# Sixteen edits at one interface: questions and answers

The target is an N-acetyltransferase domain-containing protein from Pseudomonadota, and the binder is an 81-residue minibinder. All structures and binding effects here are computed estimates, not measurements, and only experiments could confirm them.

Target sequence: MTIEYTLATTDDLPRVLEIYNQTIACRYITSDLAPVSMADRQEWFDSHLNDDKHPIWVVKTDEKVVGWCSFSVFYGRVAYAQTVEVSIYLDSQYQQKGLGSQVIEFLKSQMSTRGIKTLLAFIFKGNQPSINCFLKNGFEIWGDLPNIADMQTHHESLCILGYHAKS

Starting binder sequence: SIEDLFADESAEMRATVRAFLEAVRTDPNGPEARRLLRRLKRLAREADDDGDNGNAEFAVHILAKVLQKMGYMDLLNEFYQ

Structure prediction before any mutation:
Amino acid sequence: MTIEYTLATTDDLPRVLEIYNQTIACRYITSDLAPVSMADRQEWFDSHLNDDKHPIWVVKTDEKVVGWCSFSVFYGRVAYAQTVEVSIYLDSQYQQKGLGSQVIEFLKSQMSTRGIKTLLAFIFKGNQPSINCFLKNGFEIWGDLPNIADMQTHHESLCILGYHAKS
Amino acid sequence: SIEDLFADESAEMRATVRAFLEAVRTDPNGPEARRLLRRLKRLAREADDDGDNGNAEFAVHILAKVLQKMGYMDLLNEFYQ
Repeated sequence: MTIEYTLATTDDLPRVLEIYNQTIACRYITSDLAPVSMADRQEWFDSHLNDDKHPIWVVKTDEKVVGWCSFSVFYGRVAYAQTVEVSIYLDSQYQQKGLGSQVIEFLKSQMSTRGIKTLLAFIFKGNQPSINCFLKNGFEIWGDLPNIADMQTHHESLCILGYHAKS
Repeated sequence: SIEDLFADESAEMRATVRAFLEAVRTDPNGPEARRLLRRLKRLAREADDDGDNGNAEFAVHILAKVLQKMGYMDLLNEFYQ
């Protein structure tokens, strides 16, 4: 599978939200949570498009957008300027096909040109396939926030995974 | 619980966290939830600037992160501003 990564543009927002909304449906939150709309997310999207340190990329195969990934601010103080959160979202038809590992390696490849030294991923413990994918690709468990999220049917724990760039 | 992140903070901040969580439960994209989040961010910055080592802003950041992962992504526009 040939994979291409391009910086997202405004025209990508509808597809970015479509893929994101697939992941909401798979979460432990009740069905009362409404899908995120274009109007709700335009400002968020534009902030990434205008920030070279925290981009959104679309993930393409055969010129089709099948996923997206991003660097986001971890914490807004200058001491953390070299630390970002990573997020990866894949279309449901492209999950479990090794694409997650390729995207993680791509994100690592983008660290040095942007002055990033540390990647963090925040993943609910119930999402074991995602956690295992990050562990397989050189991330380590750095933290655990036990029972921090009230999913209405249970309390869910949030796992914090970390990766340091090689100097 | 998520409120435990704020156990060592002021009574005002703890009450604001509770009000915020209730507002999110009622209408996560509503003006009350957005107002309370902005208030939390201000209170946390003030608390940390008053000479303590930086726990309040980090706790608010973790709260926002949890809500984002639960699917309340819209609230976080205010966070990235």

1. What happens if the starting design, the first running best, takes V66F + M73N + Y80H, one edit in helix 4 and two in helix 5? The trio is predicted to be strongly deleterious, so the starting design stays. Before the edits, the binder's V66 sits against target I148 and A149, M73 lies against Y20, R41 and W44 and makes a backbone H-bond to R41, and Y80 rests on S72 and V73. The edited design has no reliably modelled placement, so its new contacts can't be read. One possible factor is size: phenylalanine is much bulkier than the valine it replaces. The three edits can't be separated.

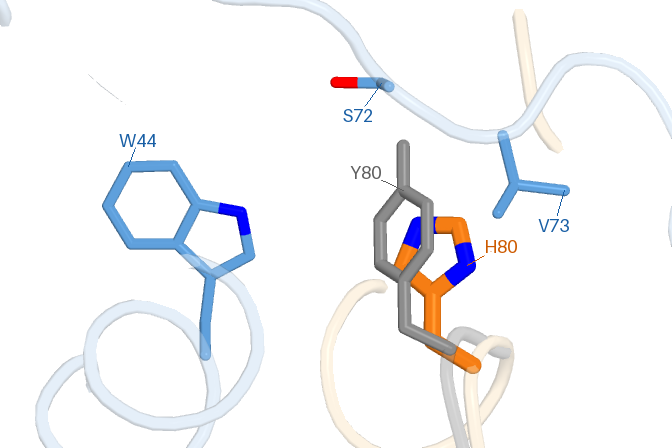
Close-up of Y80H, laid onto the earlier design's pose, with the old side chain gray, the new one orange and target residues W44, S72 and V73 blue. Dashes in these pictures mark polar contacts in a single prediction; the text goes by what most predictions agree on, which may be fewer bonds.

2. How does the running best respond to I2T + E57K + K69R, which touch helix 1 and both ends of the helix 4 contact surface? This design is predicted to bind worse, and it is dropped. In the running best, I2 lies against target I148, E57 forms a salt bridge with R77, and K69 pairs with E85 while its side chain H-bonds to the backbone of F122. The model again gives no dependable pose afterwards. E57K probably matters, since it puts a positive charge where a negative one had faced the positive R77, but its share can't be isolated.

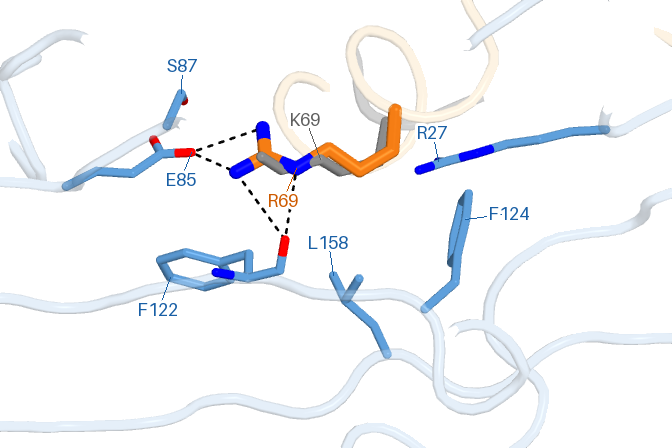
Close-up of K69R, with target residues R27, E85, S87, F122, F124 and L158.

3. Do S1G, at the binder's first residue, and M73P, at the start of helix 5, change the prediction when made together? Hardly: the pair is predicted to be neutral, and the running best is kept. G1 stays close to target N147 and comes near I148. P73 keeps only a slight contact with R41, losing M73's contacts with Y20 and W44 and its backbone H-bond to R41. D74 also loses its contact with the R41 side chain, though not through an edit of its own. Meanwhile, I2 gains a backbone-to-backbone H-bond with I148. These gains and losses may roughly cancel.

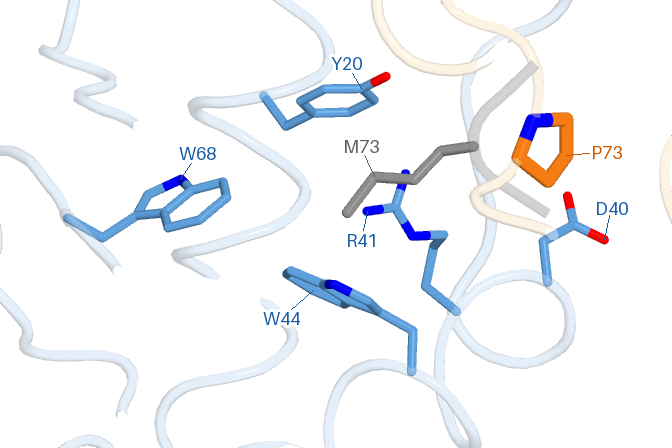
Close-up of M73P, with target residues Y20, D40, R41, W44 and W68.

4. What do L63A + D74N + N77Y do, the first in helix 4 and the others in helix 5? Together they are predicted to be beneficial, and all three are carried forward in the new running best. L63 has no lasting contact with the target, and neither does A63. D74 had a salt bridge with target R41 but also sat near D40, which has the same charge; N74 touches Y20 and R41 only lightly. N77 had rested on W44 and H-bonded to its backbone, while Y77 lies against E43 and H-bonds to it. Relief of the repulsion near D40 may contribute, though the design doesn't show which edit helps.

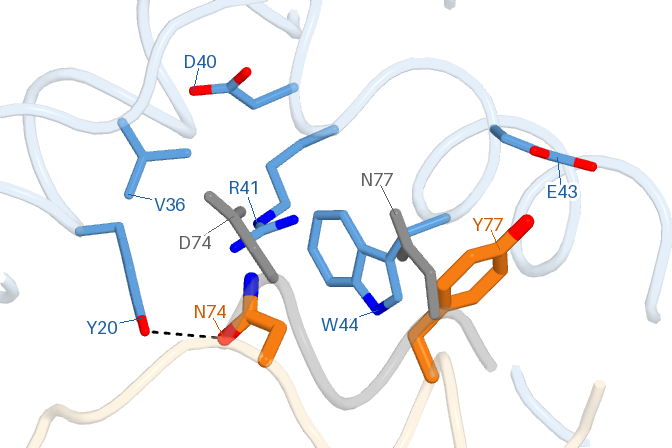
Close-up of N77Y and D74N, with target residues Y20, V36, D40, R41, E43 and W44.

5. Next come P28G, in a loop, K69R, in helix 4, and Y77I, in helix 5: how does this set fare? It is expected to hurt binding, so the running best is unchanged. Residue 28 has no lasting target contact either way. R69 keeps the salt bridge with E85 but loses K69's backbone H-bond to Y28 and its contact with F122. I77 reaches D40, E43 and W44 but can't make Y77's H-bond to E43, because isoleucine's side chain is nonpolar. The whole pose shifts, and R34 even gains a salt bridge with D40, so the contacts don't single out a cause.

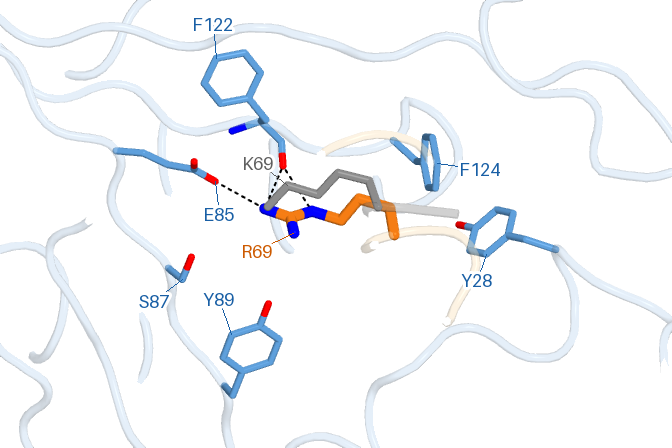
Close-up of K69R, with target residues Y28, E85, S87, Y89, F122 and F124.

6. Can the running best take L5R in helix 1, E57M in helix 4 and F79W in helix 5? The combination is predicted to be very harmful and is not kept. L5 rests on target I148, E57 lies lightly near Y75, and F79 sits against Y75. No trustworthy pose is available for the edited design. A likely problem is L5R, which swaps a greasy side chain for a charged one beside the greasy I148, but the other two edits may share the blame.

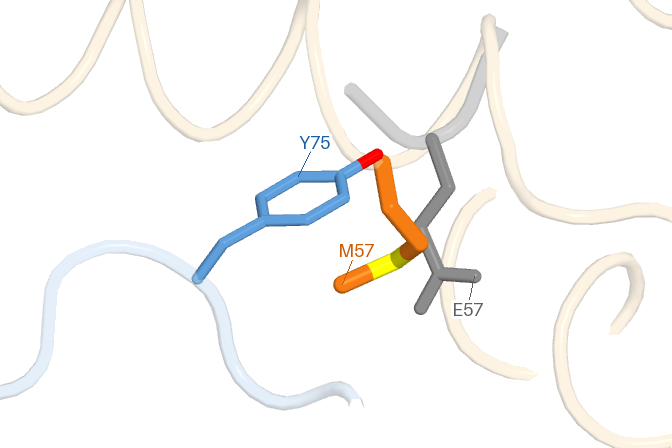
Close-up of E57M, with target residue Y75.

7. Suppose S1G is combined with Y77N, which returns position 77 to its starting residue. Is binding affected? The design is predicted to be about as good as the running best, which therefore stands. G1 keeps the backbone-to-backbone H-bond that S1 makes with target N147. N77 gives up Y77's H-bond to E43 but lies against both E43 and W44. Elsewhere, M73 gains contacts with Y20 and W44, and Q81 H-bonds to E43. That new H-bond may make up for the one lost at 77.

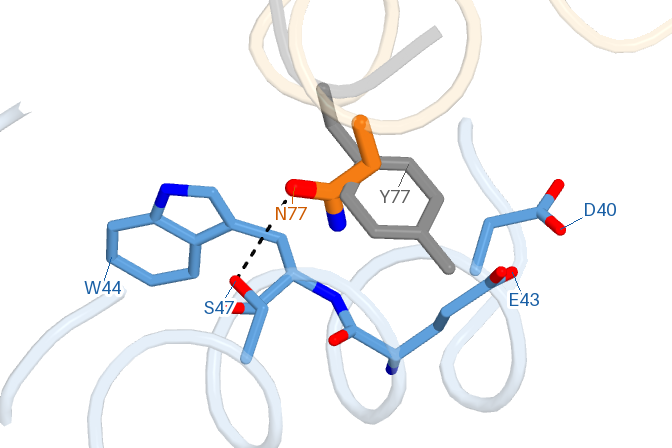
Close-up of Y77N, with target residues D40, E43, W44 and S47.

8. F58Y in helix 4, Y72F in the loop before helix 5, and N74R within helix 5 are tried as a set. Where does that leave the design? It is predicted to bind worse, and none of the three is adopted. F58 touches target F74 and Y75 and has a backbone H-bond to Y75; Y58 keeps only the contact with Y75. F72 brushes Y28 where Y72 had rested on I29, and R74 has just a slight contact with R41. Arginine near another arginine brings like charges together, which may be part of the cost.

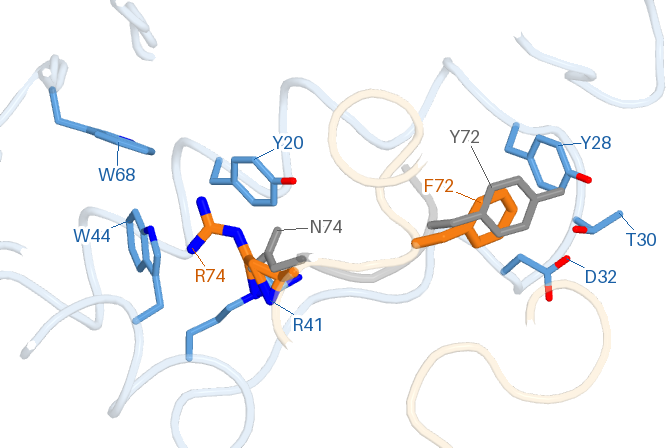
Close-up of N74R and Y72F, with target residues Y20, Y28, T30, D32, R41, W44 and W68.

9. What if S1G returns, this time beside H61F in helix 4? This pair is predicted to be helpful, and both edits enter the new running best. G1 keeps the backbone pairing with target N147. H61 had H-bonded to the backbone of F74 and lain against Y75; F61 gives up that H-bond but sits against both F74 and Y75. An aromatic, greasy side chain plausibly suits these two aromatic neighbors. S1G came with no predicted gain in two earlier pairs, which points towards H61F without proving it.

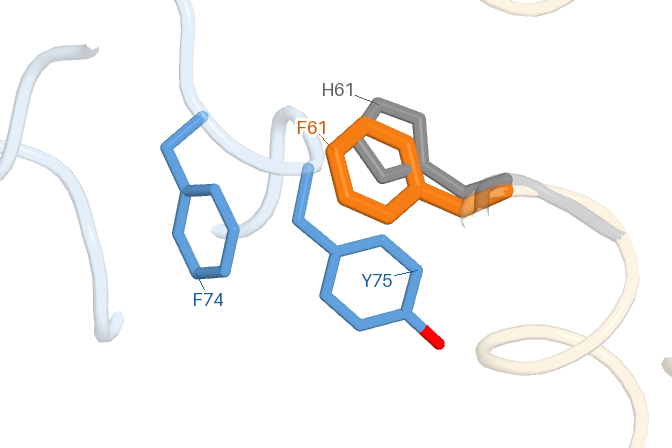
Close-up of H61F, with target residues F74 and Y75.

10. How much can two conservative edits matter, I2V in helix 1 and E57D in helix 4? A great deal, by this estimate: the pair is predicted to be strongly deleterious and is rejected. V2 loses I2's backbone-to-backbone H-bond with target I148 and only grazes P146 and I148. D57 keeps the salt bridge with R77 and even adds an H-bond to Y75. Losing the I148 pairing may contribute, but the contacts don't explain so large a drop.

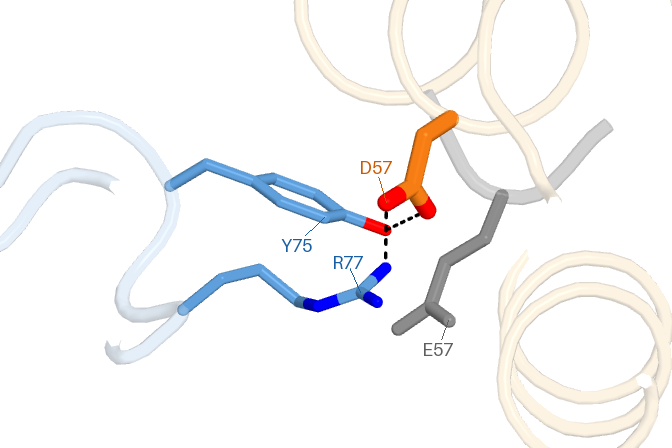
Close-up of E57D, with target residues Y75 and R77.

11. Would larger side chains at three positions, G1L + Q68Y + Y77R, serve the running best? No, they are predicted to be deleterious, and the running best stays. Yet the contacts look richer: L1 keeps the backbone pairing with target N147 and adds contact with D150 and H155, Y68 H-bonds to R41, and R77 forms a salt bridge with E43. Nothing in this list explains the loss, a reminder that added contacts don't guarantee better predicted binding.

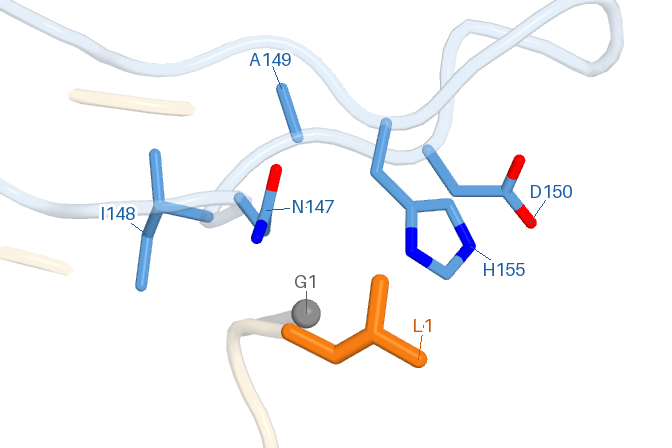
Close-up of G1L, with target residues N147, I148, A149, D150 and H155.

12. What follows from F61R + K69L in helix 4 and G71E in the loop just after it? A severe loss: the set is predicted to be very harmful, and it is discarded. F61 lies against target F74 and Y75, K69 has a salt bridge with E85 and an H-bond to the backbone of F122, and G71 makes a backbone H-bond to Y28. No reliable pose emerges after the edits. Leucine has no charge with which to answer E85, which probably hurts, although the other edits are just as drastic.

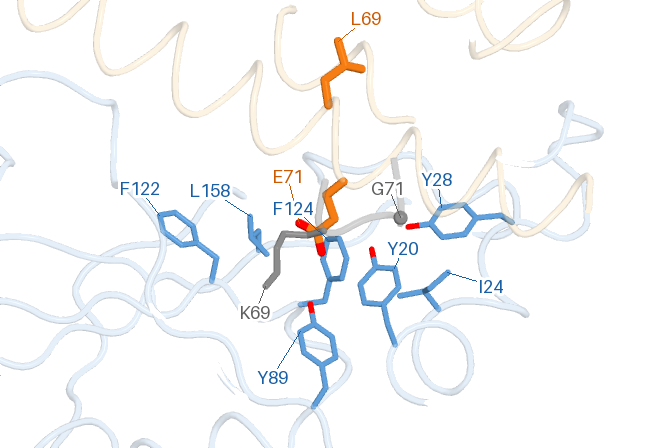
Close-up of K69L and G71E, laid onto the earlier design's pose, with target residues Y20, I24, Y28, Y89, F122, F124 and L158.

13. P28I + V66L + M73W exchange greasy residues for other greasy ones. Is that a safe trade? It isn't expected to be: the design is predicted to bind much worse, and nothing changes in the running best. I28 keeps P28's contact with target L33. L66 still meets I148 but trades A149 for L158, and W73 adds R41 to M73's contacts with Y20 and W44. The one clear loss is the salt bridge between K69, which is not edited, and E85. Larger side chains at 66 and 73 may have disturbed the fit.

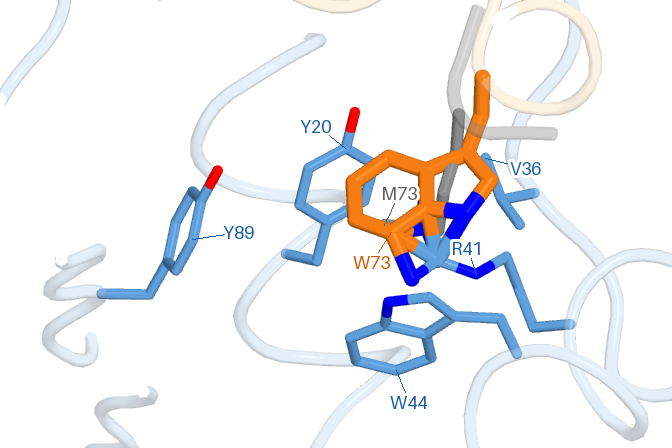
Close-up of M73W, with target residues Y20, V36, R41, W44 and Y89.

14. And G1D + M73G + Y80F, one at the first residue and two in helix 5? These edits are expected to hurt, so they aren't carried forward. D1 keeps the pairing with target N147 and adds an H-bond to H155. G73 makes a backbone H-bond to R41 but loses M73's contacts with Y20 and W44. F80 still lies against V73 and Y75, without Y80's H-bonds to their backbones. Glycine lacks a side chain and phenylalanine lacks tyrosine's hydroxyl, so both losses may count.

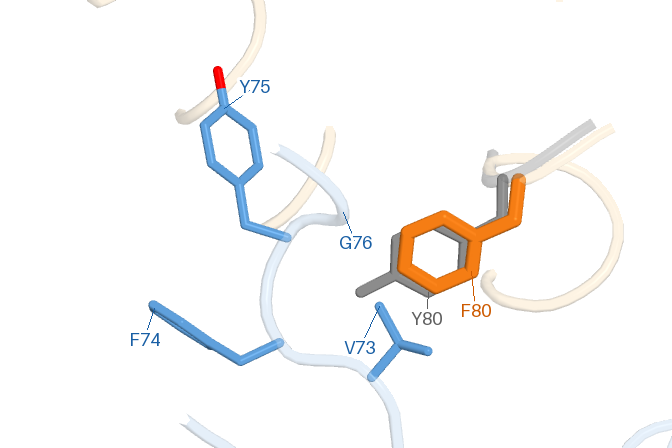
Close-up of Y80F, with target residues V73, F74, Y75 and G76.

15. What does M70E, near the end of helix 4, do alongside Y77N and Y80F in helix 5? The trio is predicted to be severely deleterious and is left out. M70 sits among target Y28, F124, A149 and M151, with a backbone H-bond to Y28. E70 keeps A149 and M151 and H-bonds to the backbone of D150, but loses the rest. F80 again lacks the H-bonds to V73 and Y75, N77 moves from E43 to W44, and K69 loses its salt bridge with E85. A charged side chain in M70's largely greasy surroundings is a plausible burden, though not the only one.

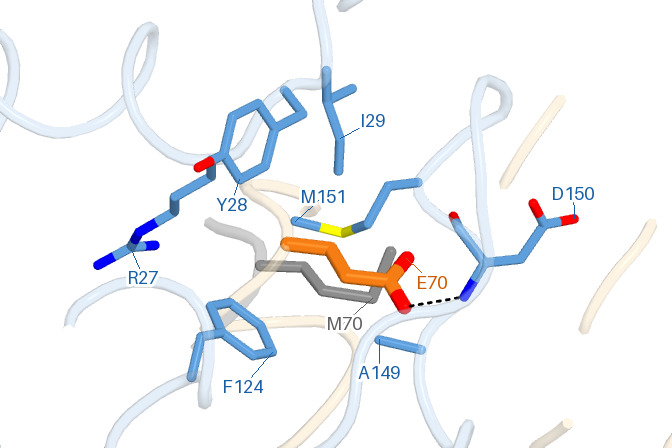
Close-up of M70E, with target residues R27, Y28, I29, F124, A149, D150 and M151.

16. Finally, P31E in helix 3, Y72A in the loop and M73P at the start of helix 5 are combined. What is the verdict? The set is predicted to bind better, and all three edits join the new running best. Residue 31 has no lasting target contact before or after. Y72 had rested on target Y28 and L33, while A72 only skims I29. P73 keeps Y20, exchanges W44 for V36 and R41, and M70 gains contact with I29. The smaller side chain at 72 may leave room for that new contact, but no single edit can be credited.

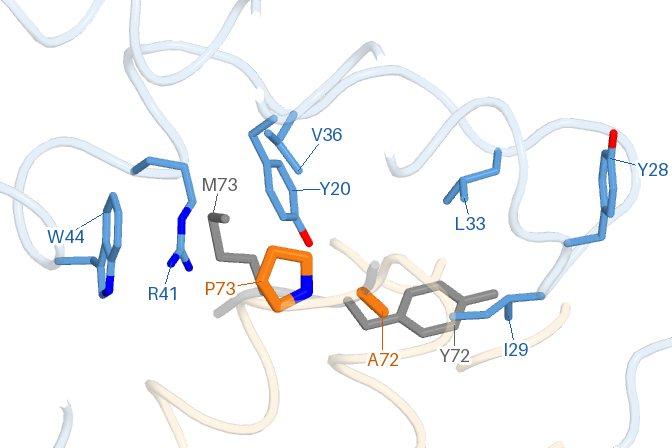
Close-up of M73P and Y72A, with target residues Y20, Y28, I29, L33, V36, R41 and W44.

This last design is the overall best, predicted to bind far better than the starting one. It carries S1G, P31E, H61F, L63A, Y72A, M73P, D74N and N77Y.

Final binder sequence: GIEDLFADESAEMRATVRAFLEAVRTDPNGEEARRLLRRLKRLAREADDDGDNGNAEFAVFIAAKVLQKMGAPNLLYEFYQ

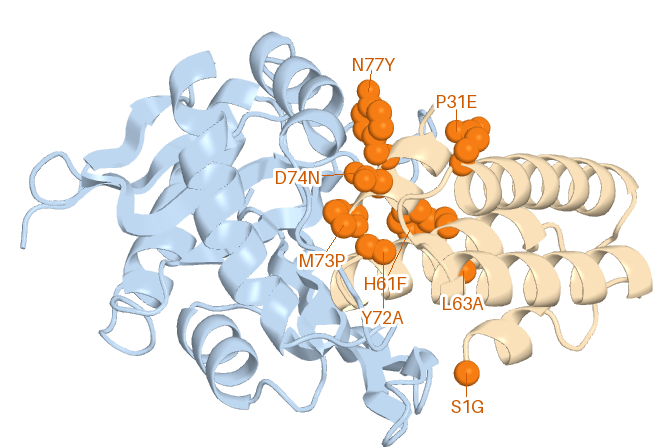
The whole final complex, with the target pale blue, the binder pale orange and the side chains that differ from the start shown as orange spheres.

What does this target want from a binder? The predictions favor aromatic side chains at binder positions 58 and 61, against target F74 and Y75; arginine at 61 appears only in a strongly losing set. Position 80 favors tyrosine, which both touches V73 and Y75 and H-bonds to their backbones; histidine and phenylalanine there appear only in losing sets. Beside I148 and A149, the predictions favor modest greasy residues: isoleucine at 2, leucine at 5 and valine at 66. Methionine at 70 suits the greasy patch of I29, F124, A149 and M151.

Charge matters too. Lysine at 65 and 69 answers E85, and glutamate at 57 answers R77. Every replacement tried at 57 or 69 came in a losing set, even those that kept the charge, so these positions look sensitive. Near D40 and R41, an uncharged asparagine at 74 is part of the best design. Position 73 depends on its setting, since proline was neutral in one design and part of a gain in another. At 77, tyrosine is retained, but asparagine was neutral in one pair.

The predictions advise against charge in greasy contacts, bulkier residues at 66, and judging an edit by its number of contacts. Because edits came in groups, these are leanings to test one position at a time.